# Fitting an antibody to SAR1A

How does an antibody grip a surface that mixes aromatic rings, charged side chains and exposed backbone? Rings favor burial, while polar groups need new partners when they lose water. This site on the plant GTP-binding protein SAR1A poses both problems.

Target sequence: MKVDAVVYLVDSCDKERFAESKKELDALLSDEALTNVPFLILGNKIDISYAASEDKLRYSLGLTNFTTGKGKVNLADSNVRPLEVFMCSIVRKMGYGDGFKWLSQYIK

Starting antibody Fv: VH: EVQLVESGGGLVQPGGSLRLSCAASGYTFDDYYVNWVRQAPGKGLEWVGRIGTKYDYIQYSGKFKGRFTISADTSKNTAYLQMNSLRAEDTAVYYCARSSIENPGVFEVWGQGTLVTVSS VL: DIQMTQSPSSLSASVGDRVTITCRSSQSLLQLNTKRYLEWYQQKPGKAPKLLIYKISNLQSGVPSRFSGSGSGTDFTLTISSLQPEDFATYYCFQATPISSTFGQGTKVEIK

Modelled complex:
């Protein structure tokens, strides 16, 4: 079974669960089967006024300095696992399109 | 001048508890992590965990089975290490060290360390 | 957790010798994402550790140029090009990734 990407969804309003979300994400990041698989983290529910900011989500997940950039990343290097955070609202159909567009750079 | 000063070490019996403090000065406390690192006599360095107070971030080494709790009081620019159910193998010098959020493993500033002795 | 294994555990060398210490991670640090974060620390008896090298190969301010770092993936080295009497110490590698942060077990350098 081949996995092409991981899409990891976080409820940006449920700040009490960020520590649990980090534990789950860490388990995925350390999984031997996923070592070369790109990761898209989606911070959902930005339509709600008290949802965490992207900066807070990055910080709480320990990703502030570990994301690879929202621009083009040269896959010819192949030594870098793409990972990024995009904020979205699934209910409002906002933001995840940019995330999947970014992700598509790394999937055939 | 950036300084970190540990305190609260001492002699404690097995099964006891102790809280260490790391008083920070000379910088904006919320902009950096505080790390706890320990070293048993004659042994190597062991990372215990880190705390960031900007958005309440804590990361622990998996080694300590949840017996240690890291916290901070930003009004006092102080991080804490609460140690419970202490064992003889927890005898060590405990250091705190500052790292930037961008470079979490780069410990440019260390305290002098505080000795914890767990002995019956 | 990611294990960091240093080699050798101890060594003896003469002043002027070239010394190489290795550090190996149990997983590729590249695969744990983005930038290669590996630091080297020096510790003398009774003192707090001192940062030597950050991000694999960058020399910390105030550290003599005889120290250098290199490596990638799982294998990293600290080199002292010409050992001096003040380099008698224990050396540690350290990694910090999103999933864990770990010291190597240390390498004690003794001067003959």
């Amino acid at each position: 079974m081949k996995v092409d990407a991981v899409v990891y969804l976080v409820d940006s309003c449920d700040k009490e669960r960020f520590a649990e979300s980090k534990k789950e994400l860490d388990a995925l990041l350390s999984d031997e089967a996923l070592t070369n698989v790109p990761f898209l983290i989606l911070g959902n529910k930005i339509d709600i006024s008290y949802a965490a900011s992207e900066d807070k989500l990055r910080y709480s997940l320990g990703l502030t300095n570990f994301t690879t950039g929202k621009g083009k990343v040269n896959l010819a290097d192949s030594n870098v696992r793409p990972l990024e955070v995009f904020m979205c609202s699934i209910v409002r159909k906002m933001g995840y399109g940019d995330g999947f567009k970014w992700l598509s750079q790394y999937i055939k | 001048e950036v300084q970190l000063v540990e305190s609260g070490g001492g002699l404690v019996q097995p099964g006891g508890s102790l809280r260490l403090s790391c008083a920070a000065s000379g910088y904006t406390f919320d902009d950096y992590y505080v790390n706890w690192v320990r070293q048993a006599p004659g042994k190597g360095l062991e990372w215990v965990g880190r705390i960031g107070t900007k958005y309440d971030y804590i990361q622990y080494s998996g080694k300590f089975k949840g017996r240690f709790t890291i916290s901070a009081d930003t009004s006092k620019n102080t991080a804490y290490l609460q140690m419970n159910s202490l064992r003889a193998e927890d005898t060590a010098v405990y250091y705190c060290a500052r790292s930037s959020i961008e470079n979490p493993g780069v410990f440019e500033v260390w305290g002098q360390g505080t000795l914890v002795t767990v002995s019956s | 957790d990611i294990q960091m294994t240093q080699s050798p555990s101890s060594l003896s060398a003469s002043v002027g010798d070239r010394v190489t210490i290795t550090c190996r991670s149990s997983q590729s640090l590249l695969q744990l994402n983005t930038k290669r974060y590996l630091e080297w620390y020096q510790q003398k008896p009774g003192k707090a550790p001192k940062l030597l090298i950050y991000k694999i190969s960058n020399l910390q301010s105030g550290v003599p140029s005889r120290f250098s770092g290199s490596g990638s993936g799982t294998d990293f080295t600290l080199t002292i090009s010409s050992l001096q009497p003040e380099d008698f110490a224990t050396y540690y590698c350290f990694q910090a990734t999103p999933i864990s942060s770990t010291f190597g077990q240390g390498t004690k350098v003794e001067i003959k």

All structures and binding effects here are computed, not measured, and may be mistaken. Antibody residues carry HC (heavy chain) or LC (light chain), and unprefixed residues are the target's. Numbering is sequential along each chain. Each variant is built on and compared with the template, the best design so far.

## LC Leu32Phe/Ile99Val

Q: LC Leu32 grazes Leu29 and Arg81, while LC Ile99 rests against Asp26 and Ser30. What if the first grows and the second shrinks?

A: Predicted affinity rises, and this becomes the template. Both new side chains meet Leu29, suggesting that better hydrophobic packing outweighs lost hydrogen bonds to Arg81 and Phe66.

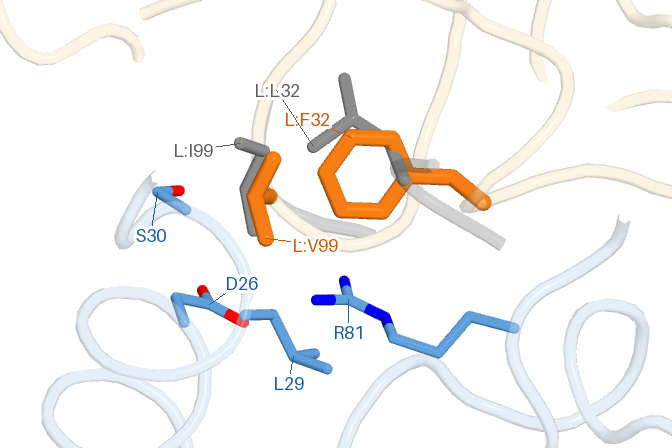
LC Leu32Phe/Ile99Val near Asp26 and Leu29, with old side chains gray, new ones orange and target residues blue. Here and below, any dashes link polar atoms that lie close in one sampled model; the description keeps to bonds found in a majority of the models.

## HC Tyr33Glu/LC Pro98Thr

Q: HC Tyr33 touches Tyr59. LC Pro98 contacts Leu63 and Phe66 and makes a backbone hydrogen bond to Lys22. Can glutamate and threonine stand in?

A: Predicted affinity falls sharply. No reliable binding geometry emerges, perhaps because both substitutions remove rings that cover target aromatics.

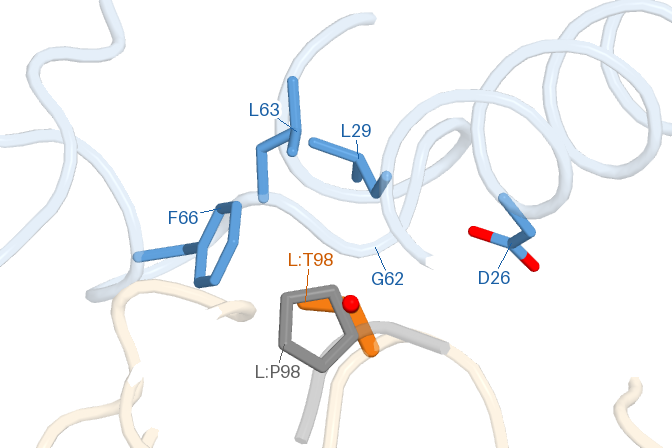
LC Pro98Thr near Leu63 and Phe66.

## HC Tyr33Asp/LC Asn33Arg/LC Pro98Ile

Q: HC Tyr33 lies against Tyr59, and LC Asn33 and LC Pro98 against Phe66. How do aspartate, arginine and isoleucine fare?

A: The combination is computed to be strongly unfavorable. The antibody's placement is uncertain, so contacts cannot identify the cause.

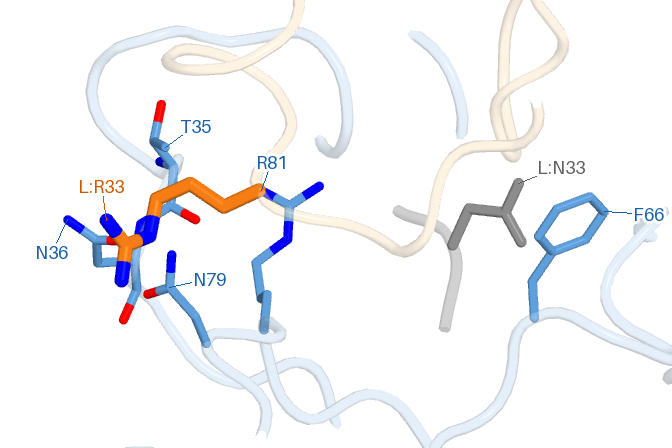
LC Asn33Arg near Phe66 and Arg81, overlaid on the template's pose.

## HC Pro104Phe/LC Ala96Tyr

Q: HC Pro104 contacts Phe66, which LC Ala96 only brushes. What happens when both become aromatic?

A: The pair is predicted to stabilize the complex and joins the template. Both rings meet Phe66, HC Phe104 also reaches Gly62, and LC Tyr37 gains a hydrogen bond to the Asn65 backbone. Fuller burial of Phe66 plausibly offsets the packing that HC Ile101 loses.

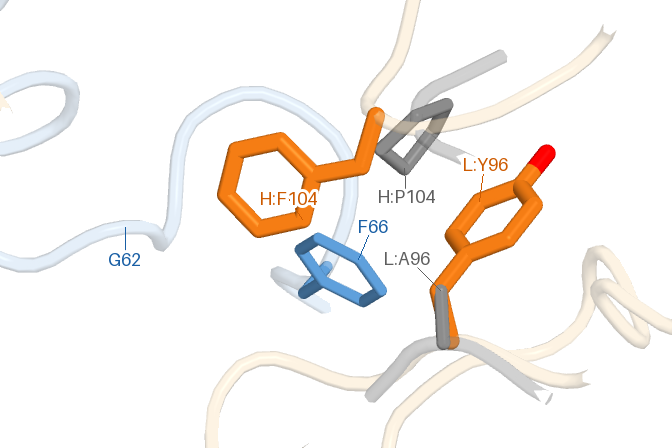
HC Pro104Phe/LC Ala96Tyr beside Gly62 and Phe66.

## HC Tyr33Val/Gly52Tyr

Q: Tyr59 touches HC Tyr33 and has a backbone hydrogen bond with HC Gly52. Can the antibody's tyrosine move to the glycine's position, leaving valine behind?

A: Predicted affinity is much lower, with no dependable model of the complex. The glycine position may lack room for a ring.

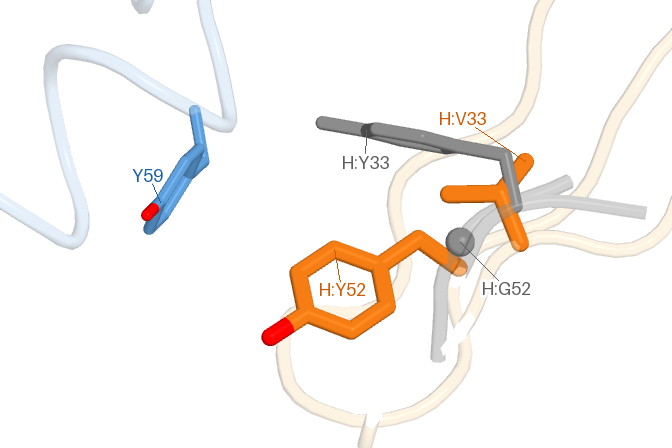
HC Tyr33Val/Gly52Tyr around Tyr59.

## HC Tyr55Val/Glu102His

Q: HC Tyr55 lies across Asp55, Lys56 and Tyr59, and HC Glu102 makes a backbone hydrogen bond to Asn65. What do valine and histidine do?

A: They are predicted to destabilize the complex greatly. HC Val55 reaches only Tyr59. Although HC His102 adds a hydrogen bond to Tyr59, HC Gly52 and HC Thr53 lose theirs, suggesting a less well seated loop.

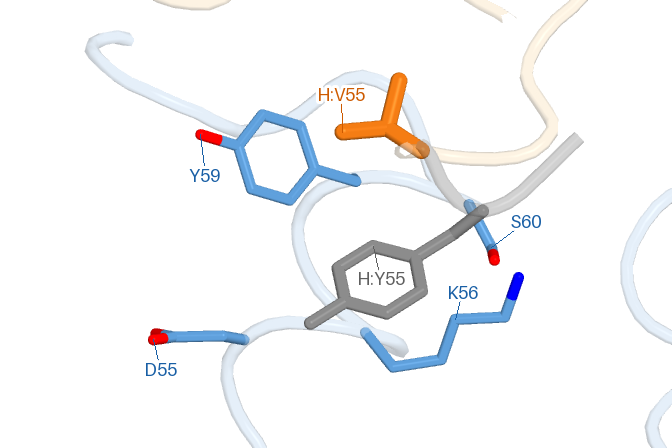
HC Tyr55Val beside Asp55, Lys56 and Tyr59.

## HC Thr53Glu/HC Tyr55Phe/LC Phe32Pro

Q: HC Thr53 and HC Tyr55 engage Tyr59, while LC Phe32 now skims Leu29, Phe66 and Arg81. What about glutamate, phenylalanine and proline?

A: Predicted affinity falls steeply, and the binding mode is unresolved. An added negative charge near Asp55 could contribute.

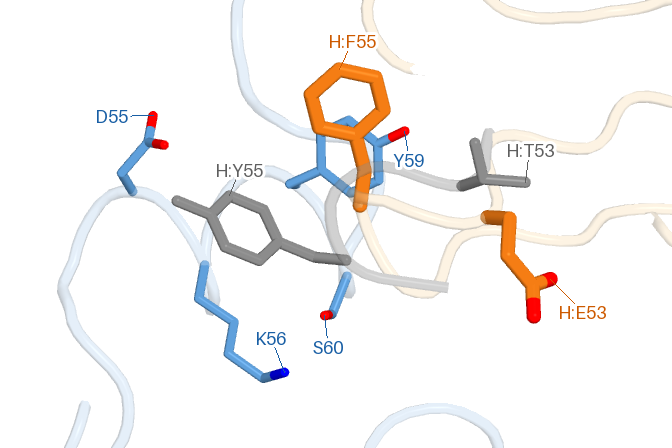
HC Thr53Glu/Tyr55Phe near Asp55 and Tyr59, overlaid on the template's pose.

## HC Tyr55Glu/LC Asn33Arg

Q: HC Tyr55 covers Asp55, Lys56 and Tyr59, and LC Asn33 touches Phe66. Do charged replacements suit these spots?

A: They are computed to be highly unfavorable. No clear arrangement emerges, but glutamate probably cannot reproduce the ring's broad packing.

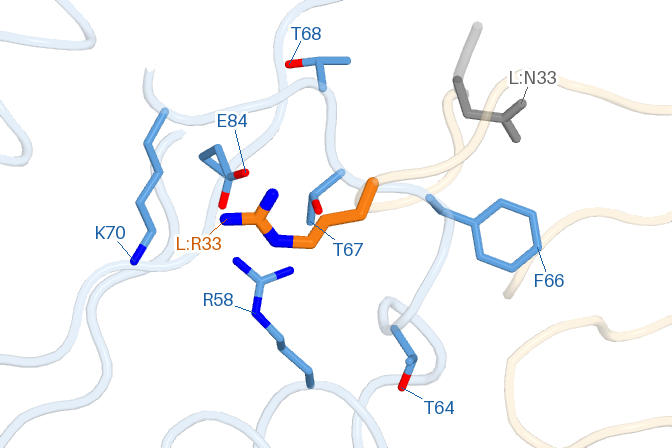
LC Asn33Arg near Phe66 and Thr67, superimposed on the template's pose.

## HC Tyr55Val/Phe104Tyr

Q: HC Tyr55 sits on the Tyr59 helix, and HC Phe104 on Gly62 and Phe66. What if one shrinks and the other gains a hydroxyl?

A: Predicted affinity is far lower, and the geometry uncertain. Both variants containing HC Val55 fare poorly, which casts suspicion on it without isolating it.

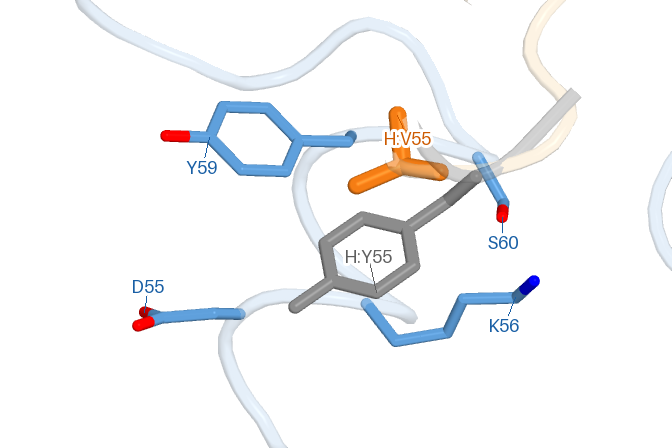
HC Tyr55Val with Lys56, Tyr59 and Ser60.

## HC Tyr57Trp/Glu102Asn

Q: HC Tyr57 nestles among Lys22, Tyr59, Ser60 and Gly62, while HC Glu102 bonds to Asn65. How do tryptophan and asparagine compare?

A: Predicted affinity falls a long way. The antibody cannot be placed reliably, and tryptophan may be too bulky here.

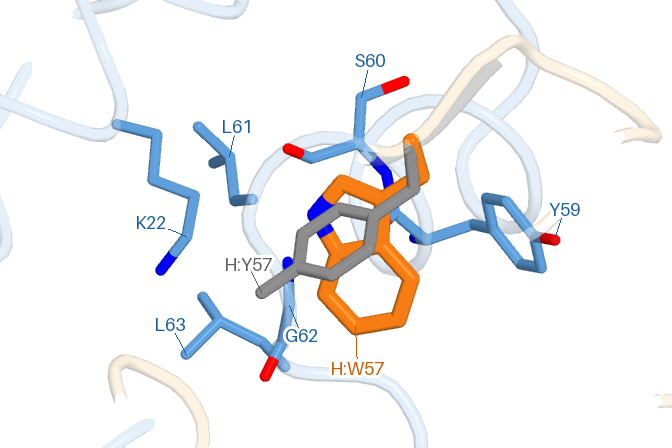
HC Tyr57Trp near Lys22 and Ser60, overlaid on the template's pose.

## LC Tyr37Asp/Tyr96Val

Q: Both tyrosines contact Phe66, and LC Tyr37 also bonds to the Asn65 backbone. Can smaller residues serve?

A: The pair is predicted to destabilize the complex severely. Neither replacement keeps a steady target contact, probably because both are too short to reach.

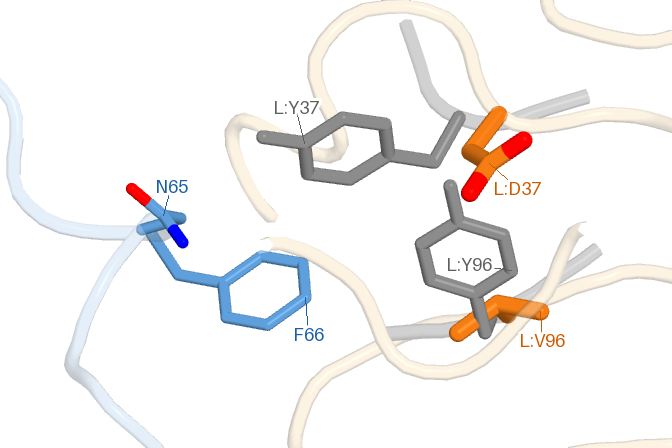
LC Tyr37Asp/Tyr96Val beside Asn65 and Phe66.

## HC Tyr55Leu/LC Phe32Ala

Q: HC Tyr55 spans Asp55, Lys56 and Tyr59, whereas LC Phe32 makes only glancing contacts. What if both become aliphatic?

A: Predicted affinity is much lower. With no trustworthy structure, this only hints that hydrophobicity alone cannot replace HC Tyr55.

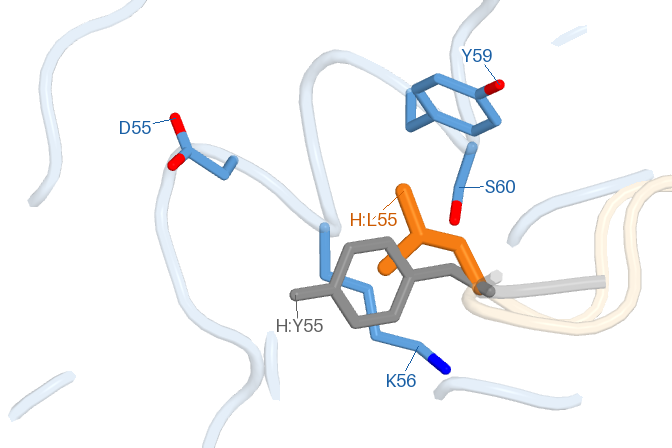
HC Tyr55Leu near Asp55, Lys56 and Tyr59.

## HC Tyr33Ile/Tyr55Arg/Tyr57Met

Q: All these tyrosines touch Tyr59. Can isoleucine, arginine and methionine take over?

A: The set is computed to be very unfavorable. The complex is poorly defined, plausibly because Tyr59 loses its aromatic surroundings.

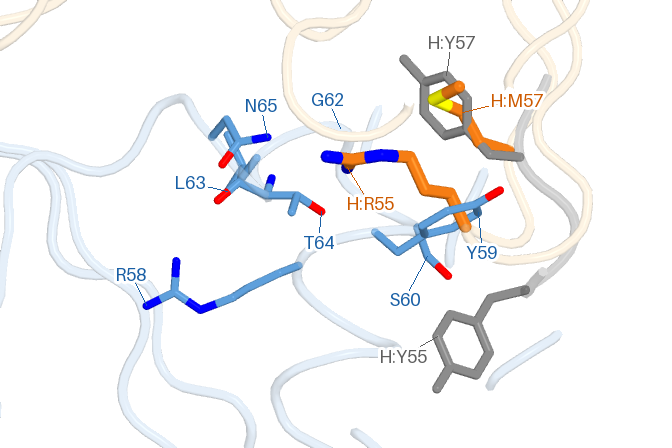
HC Tyr55Arg/Tyr57Met near Tyr59 and Gly62, superimposed on the template's pose.

## HC Tyr57Gln/LC Tyr96Leu/LC Thr97Ala

Q: HC Tyr57 contacts Tyr59 and its neighbors, LC Tyr96 leans on Phe66, and LC Thr97 brushes it. What follows with glutamine, leucine and alanine?

A: Predicted affinity falls heavily, leaving the orientation in doubt. Removing rings beside both target aromatics is a possible cause.

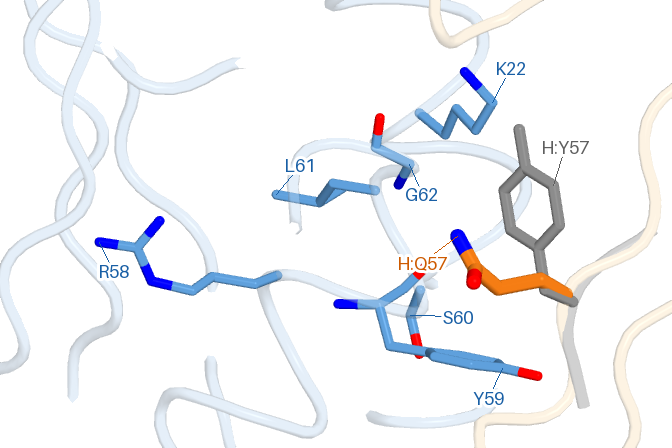
HC Tyr57Gln near Lys22 and Tyr59, overlaid on the template's pose.

## HC Tyr33Asp/HC Tyr55Phe/LC Thr34Ser

Q: The two tyrosines flank Tyr59, and LC Thr34 touches Val80. How do aspartate, phenylalanine and serine behave?

A: Predicted affinity is far lower. HC Asp33 hydrogen-bonds to Tyr59 and HC Phe55 still contacts it, but the backbone bonds from HC Gly52, HC Thr53 and HC Lys54 vanish. The new contacts apparently cannot repay that loss.

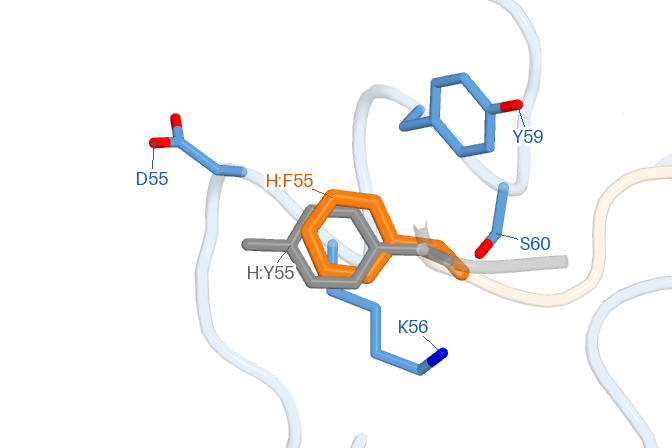
HC Tyr55Phe beside Lys56, Tyr59 and Ser60.

## HC Tyr33Asn/HC Tyr57Arg/LC Leu30Tyr

Q: Both tyrosines meet Tyr59, while LC Leu30 rests on Asn79 and Val80. What do asparagine, arginine and tyrosine bring?

A: They are predicted to destabilize the complex substantially. No firm placement emerges, though arginine might be repelled by Lys22.

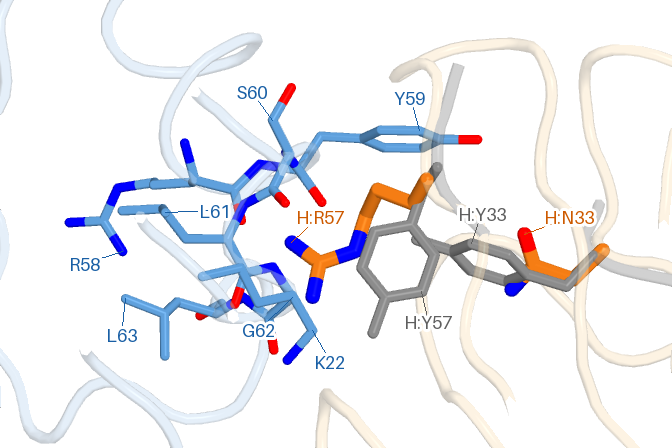
HC Tyr33Asn/Tyr57Arg near Lys22 and Tyr59, overlaid on the template's pose.

## HC Tyr57Phe/HC Ser99Ala/LC Leu29Ile

Q: HC Tyr57 contacts Lys22, Tyr59, Ser60 and Gly62, while HC Ser99 and LC Leu29 have no lasting target contact. What do conservative substitutions at all three do?

A: Predicted affinity rises, and all three are kept. HC Phe57 preserves the ring's contacts, suggesting that the hydroxyl is dispensable. HC Ala99 stays off the target, LC Ile29 grazes Glu32, and LC Lys35 takes over packing against Phe66 and Val80 from its neighbors. These contacts do not single out a cause.

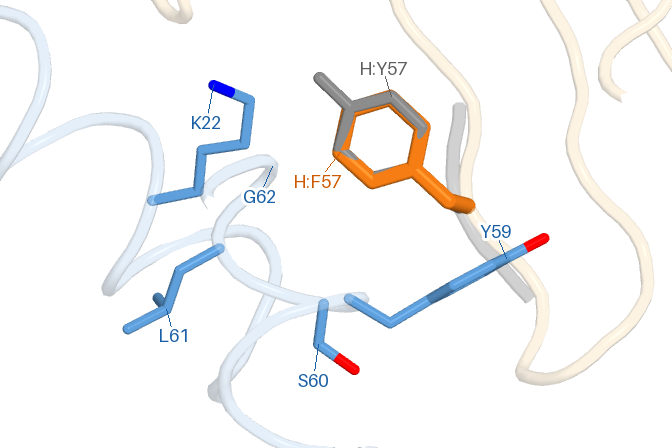
HC Tyr57Phe among Lys22, Tyr59, Ser60 and Gly62.

## The final design

The last variant is the best overall, with far higher predicted affinity than the start and a confidently modelled interface. It carries HC Tyr57Phe/Ser99Ala/Pro104Phe and LC Leu29Ile/Leu32Phe/Ala96Tyr/Ile99Val.

Final sequence: VH: EVQLVESGGGLVQPGGSLRLSCAASGYTFDDYYVNWVRQAPGKGLEWVGRIGTKYDFIQYSGKFKGRFTISADTSKNTAYLQMNSLRAEDTAVYYCARASIENFGVFEVWGQGTLVTVSS VL: DIQMTQSPSSLSASVGDRVTITCRSSQSILQFNTKRYLEWYQQKPGKAPKLLIYKISNLQSGVPSRFSGSGSGTDFTLTISSLQPEDFATYYCFQYTPVSSTFGQGTKVEIK

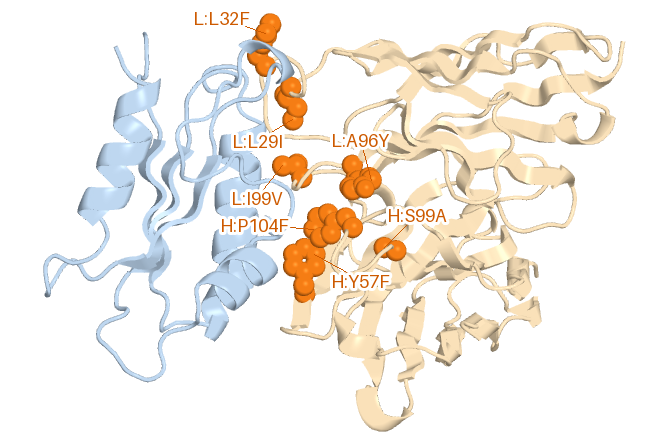
The final complex, with SAR1A pale blue, the antibody pale orange and substituted side chains as orange spheres.

## What SAR1A wants from a binder

The predictions favor aromatic rings around Tyr59 and Phe66. At Tyr59, that means HC Tyr33, HC Tyr55 and phenylalanine or tyrosine at HC position 57, supported by backbone hydrogen bonds from HC Gly52 through HC Lys54. Nearby, Asp55 takes a salt bridge from HC Lys54 and a hydrogen bond from HC Tyr55.

At Phe66, they favor HC Phe104, LC Tyr37 and LC Tyr96 alongside LC Pro98, with the compact, hydrophobic LC Val99 against Leu29.

They disfavor replacing these rings with aliphatic, small polar or charged side chains, or disturbing the backbone bonds to Tyr59. Because every variant combines substitutions, the preference at any single position remains an inference.